A nanobody against HutD, swap by swap

The target was the HutD protein from Bacillota, possibly a single domain of it: MNMTYEIELIKKHQLQTNRWSGGTTTQLAIYPKDAIYSNEGNFTWRLSSARVEVEESVFTPLPNIQRVLMIIEGELLLQHQGHHKSILKPFDQDRFSGSWTTKSVGF

The starting binder was a nanobody of 117 residues: QVQLVESGGGLVQSGDSLRLSCTASGRRSSIYAMGWYRQAPGKRRELVADITRDGSIRYADSVKGRFTISRDNTKDTVYLQMNSLKPEDTAVYYCNANENQPDGAYWGKGTQVTVSS

The site comprised the target's strand from Gln16 to Trp20, the loop at Ser21, a loop around Tyr37 and a stretch around Thr60, along with Arg46 and Arg67. Residues are numbered sequentially along each chain, without antibody-specific numbering. All structures and outcomes here were computed, and none was checked by experiment. In each round a script made one swap in the incumbent, the best design so far, and the variant was compared with it.

Round 1 tried Y32R. The binder's Tyr32, in CDR1, lay against the target's Arg19, Trp20 and Ser21. The predicted strength of binding shrank sharply. No reliable bound structure emerged, but trading an aromatic ring for a positive charge beside Arg19 was a plausible cause.

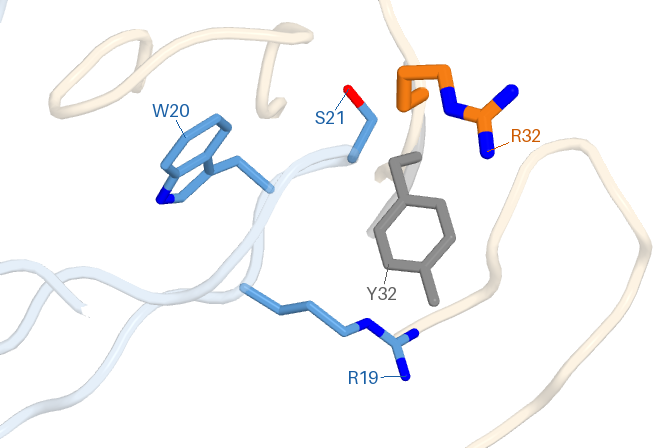
Y32R is shown with the target's Arg19, Trp20 and Ser21, the old side chain in gray, the new in orange and the target's residues in blue. Throughout, dashed lines are the polar contacts of just the one model drawn; only those that persist from model to model count as bonds in the text.

Round 2 tried R58W in CDR2. The binder's Arg58 hydrogen-bonded to the backbone of the target's Thr17 and rested against Arg19, despite their like charges. The swap left a much weaker binder by prediction. The variant could not be placed with confidence; a rigid indole perhaps could not follow arginine's path to Thr17.

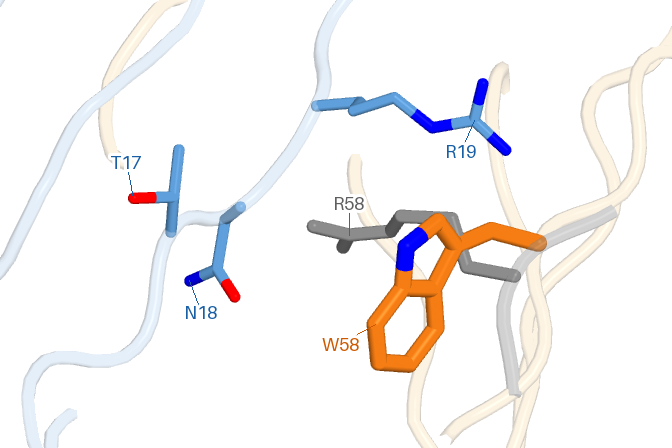
R58W is shown with the target's Thr17, Asn18 and Arg19.

Round 3 tried R58K, keeping the charge of the arginine that reached the target's Thr17 and Arg19. The variant was thought to be less able to bind. Lysine only grazed Arg19 and missed Thr17, suggesting that positive charge alone could not stand in for arginine's guanidinium group.

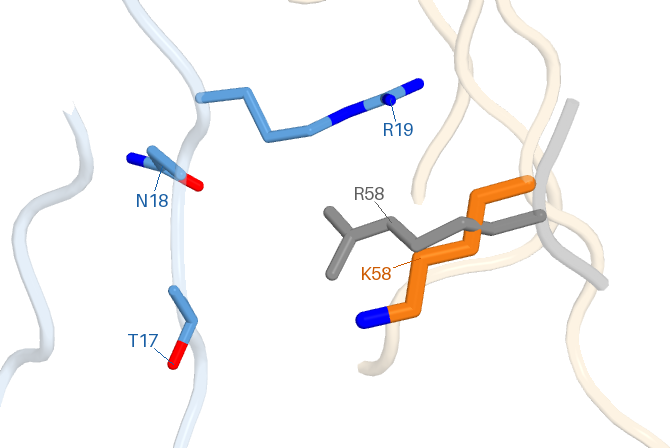
R58K is shown beside target residues Thr17 to Arg19.

Round 4 tried Q101Y in CDR3. The binder's Gln101 touched the target's Val58 and Thr60 and hydrogen-bonded to the latter. Modelled binding strength fell. Tyrosine kept the Val58 contact but lost those with Thr60, so the ring may have fitted this partly polar spot poorly.

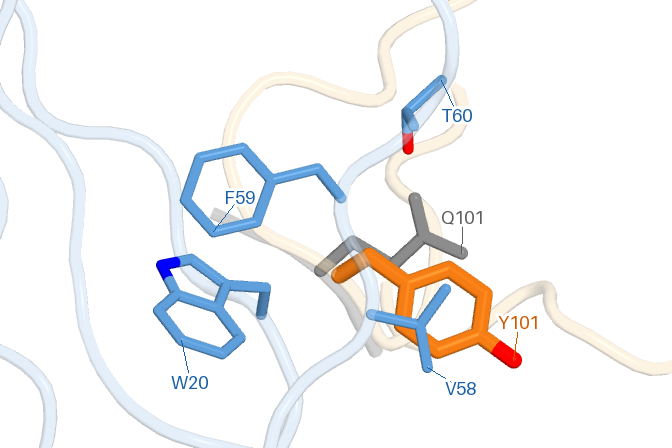
Q101Y is shown with the target's Trp20, Val58, Phe59 and Thr60.

Round 5 tried Y32P, replacing the ring that lay along the target's Arg19 to Ser21. This left a far weaker predicted binder, with no dependable model of the complex. Proline probably covered too little surface, and may also have distorted CDR1.

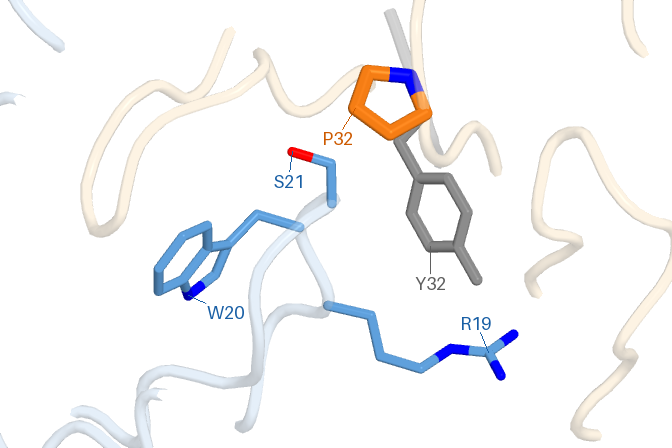
Y32P is shown against the target's Arg19, Trp20 and Ser21.

Round 6 tried A33V in CDR1, where the binder's Ala33 touched the target's Arg19. The variant was expected to be less able to bind. Valine still met Arg19, but the binder's Tyr32 no longer did, hinting that the branched side chain crowded its neighbour.

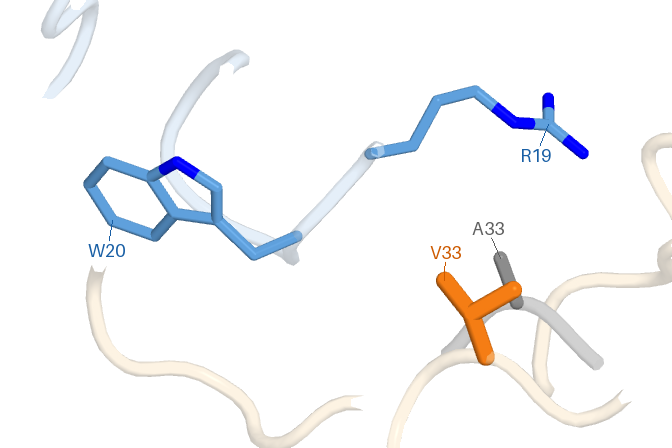
A33V is shown with the target's Arg19 and Trp20.

Round 7 tried R58Q, a neutral replacement for the arginine bonded to the target's Thr17. Computed binding strength declined. Glutamine rested against Arg19 but made no bond to Thr17. Any relief from charge repulsion apparently failed to cover that loss.

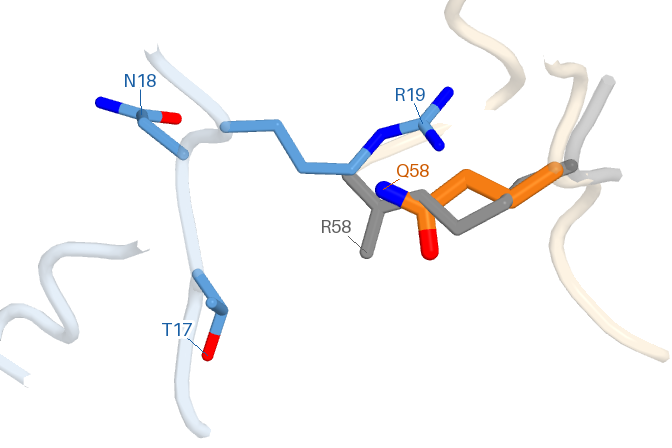
R58Q is shown near the target's Thr17, Asn18 and Arg19.

Round 8 tried Y32M, putting a flexible hydrophobic chain where tyrosine met the target's Arg19, Trp20 and Ser21. The swap was predicted to leave a much weaker binder. The bound arrangement was uncertain, but the result suggested that hydrophobicity could not replace a broad, flat ring.

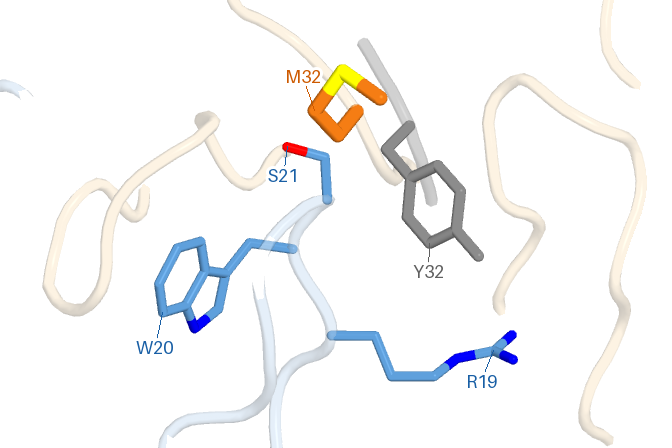
Y32M is shown beside target residues Arg19 to Ser21.

Round 9 tried A33E, at the alanine touching the target's Arg19. The variant was thought to be about as able to bind as the incumbent, which stayed. Glutamate formed a salt bridge with Arg19 and a hydrogen bond to its backbone. Losses elsewhere, including the bond from the binder's Tyr37 to the target's Asn18, may have cancelled the gain.

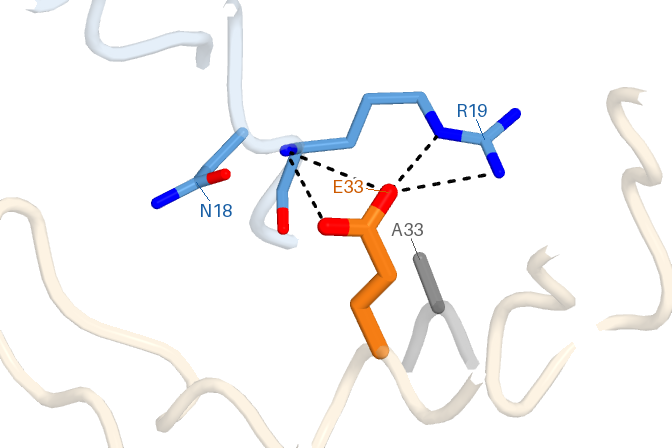
A33E is shown with the target's Asn18 and Arg19.

Round 10 tried R58D, reversing the charge of the arginine beside the target's Thr17 and Arg19. Predicted binding strength dropped steeply, and no trustworthy complex was obtained. Although aspartate complemented Arg19 in charge, it was probably too short to replace arginine's contacts and could not donate the bond to Thr17.

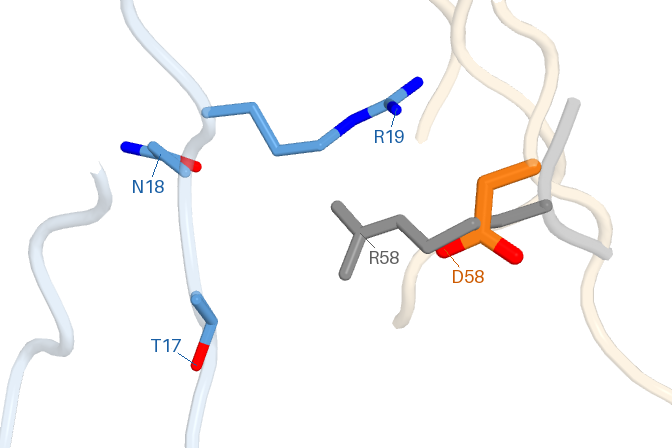
R58D is shown beside the target's Thr17, Asn18 and Arg19.

Round 11 tried N100K in CDR3, where the binder's Asn100 only brushed the target's Trp20 and Ser21. The swap left a stronger predicted binder, which became the incumbent. Lys100 lay against Ser21 and made hydrogen bonds with it, including backbone to backbone, while the binder's Pro102 gained contacts with the target's Phe59 and Thr60. The benefit seemed to come from a better-seated loop, since lysine formed no salt bridge.

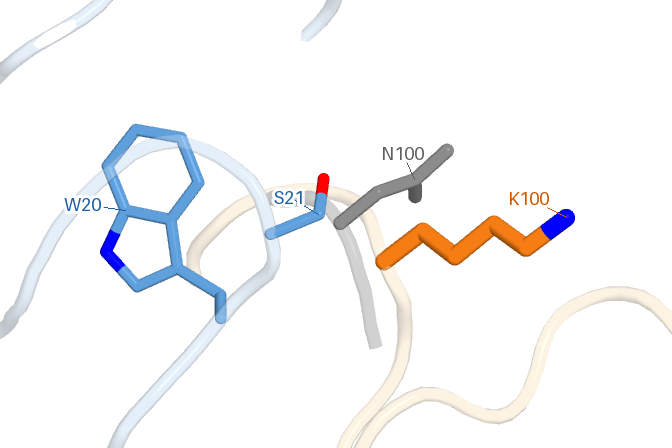
N100K is shown with the target's Trp20 and Ser21.

Round 12 tried I57V on the N100K design. The binder's Ile57, in CDR2, had only marginal contact with the target's Arg19. The variant was expected to bind about equally well and was not kept. Valine was just as peripheral, so the missing carbon probably mattered little.

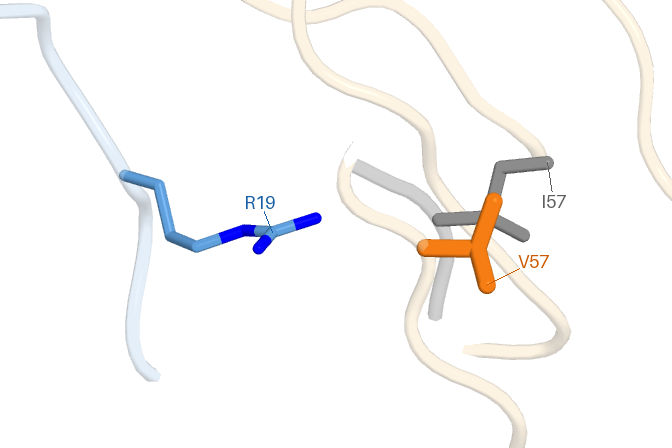
I57V is shown with the target's Arg19.

Round 13 tried G104E in CDR3. In the incumbent, Gly104 sat just within reach of the target's Asn39 and Thr60. Modelled binding strength shrank. Glutamate added no real contact, while the binder lost its backbone pairing of Lys100 with Ser21 and the contact of Pro102 with Phe59. Glycine's conformational freedom may have helped the loop settle.

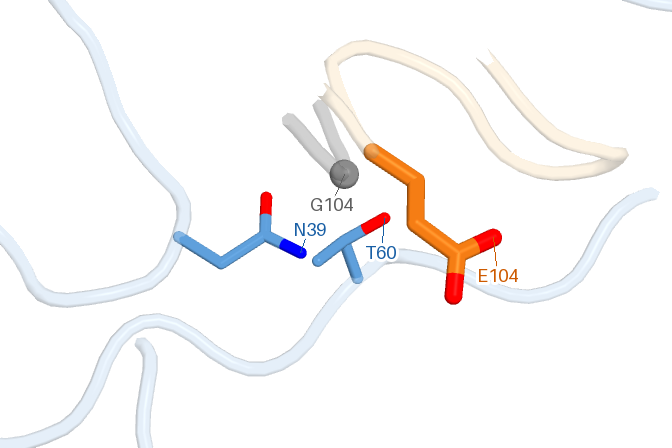
G104E is shown with the target's Asn39 and Thr60.

Round 14 tried A105T in CDR3. The binder's Ala105 rested against the target's Tyr37 and paired backbones with Asn39. The swap left a stronger binder by prediction and joined N100K in the incumbent. Threonine kept both contacts and added a further backbone-mediated hydrogen bond with Asn39, so a small polar side chain seemed to suit this loop.

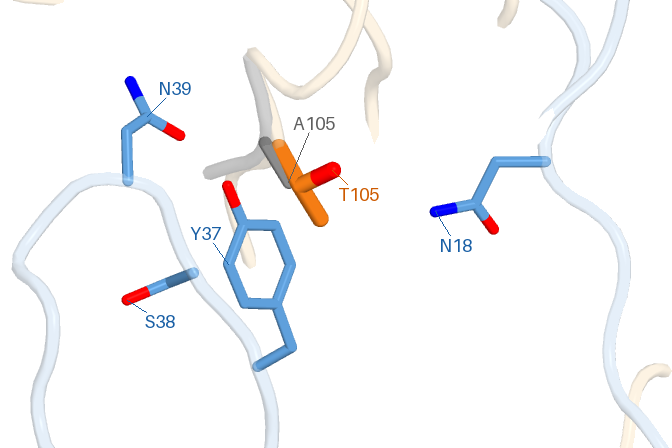
A105T is shown with the target's Asn18, Tyr37, Ser38 and Asn39.

Round 15 tried Q101R. By then the binder's Gln101 touched the target's Val58 but no longer bonded to Thr60. The variant was thought to be better able to bind and became the incumbent. Arginine kept the Val58 contact and the binder's Asp103 settled against the target's Tyr37, but hydrogen bonds to Thr60 and Asn39 were lost elsewhere. The contacts did not clearly explain the gain.

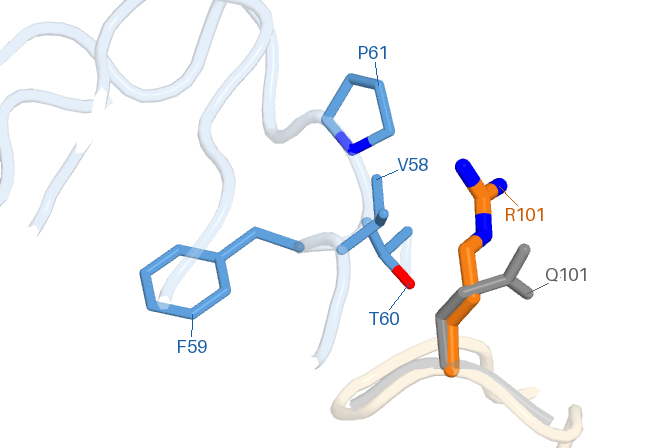
Q101R is shown with the target's Val58, Phe59, Thr60 and Pro61.

Round 16 tried I57T, at the isoleucine on the fringe of the target's Arg19. Predicted binding strength persisted at about the same level, and the incumbent stayed. Threonine, like valine, hardly met the target, which probably explained the tolerance.

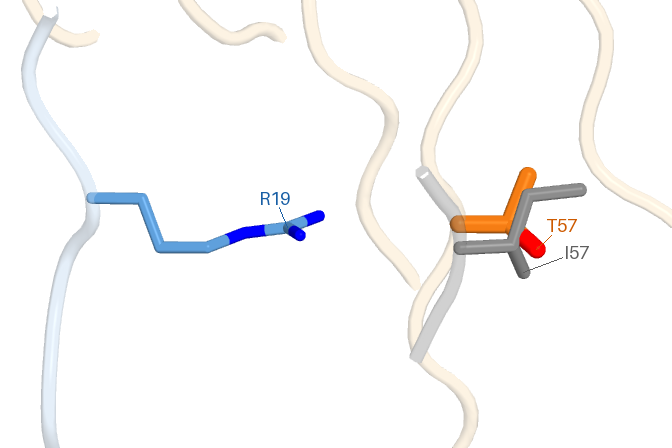
I57T is shown beside the target's Arg19.

Round 17 tried Y32D, at the tyrosine still spanning the target's Arg19, Trp20 and Ser21. The swap left a far weaker predicted binder and was discarded. Aspartate touched Trp20 and hydrogen-bonded to Ser21 but lost Arg19, and the backbone pairing of the binder's Lys100 with Ser21 disappeared. New polar bonds apparently could not make up for the ring.

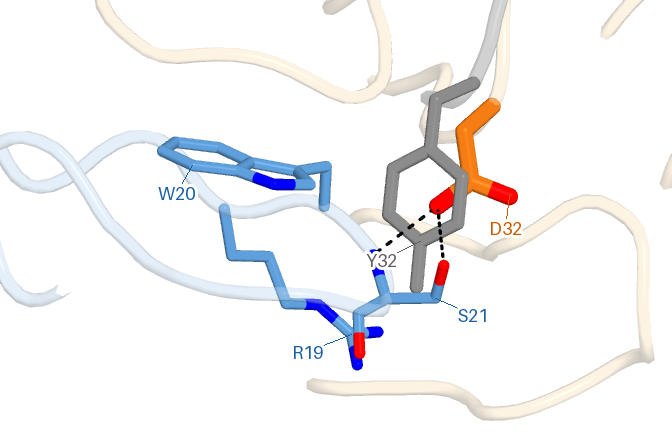
Y32D is shown with the target's Arg19, Trp20 and Ser21.

The best design carried N100K, Q101R and A105T, all in CDR3. It was predicted to bind far better than the start, with a confidently modelled interface. Its sequence was: QVQLVESGGGLVQSGDSLRLSCTASGRRSSIYAMGWYRQAPGKRRELVADITRDGSIRYADSVKGRFTISRDNTKDTVYLQMNSLKPEDTAVYYCNANEKRPDGTYWGKGTQVTVSS

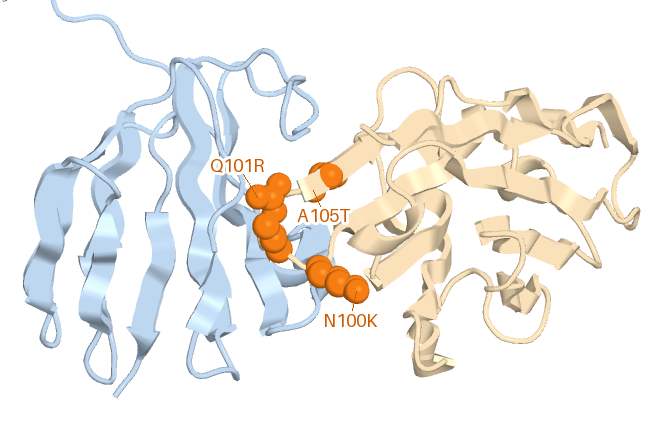
The whole final complex is shown with the target in pale blue, the binder in pale orange and the changed side chains as orange spheres.

The predictions favored a binder that covered the target's Arg19 to Ser21 with tyrosine at position 32 and reached the backbone of Thr17 with arginine at 58. Every replacement tried at either position did worse. In CDR3 they favored lysine at 100 against Ser21, arginine at 101 against Val58, glycine at 104, and threonine at 105 beside the target's Tyr37 and Asn39. The binder's Asp50 formed a salt bridge with the target's Arg19, and its Asp103 did so with Arg46 and Arg67, though neither position was varied.

Position 57 tolerated valine and threonine, and position 33 accepted glutamate without benefit. The models argued against valine at 33, glutamate at 104 and, in the starting design, tyrosine at 101. Above all, they argued against giving up Tyr32 or Arg58, even for an acid that seemed to complement the target's Arg19.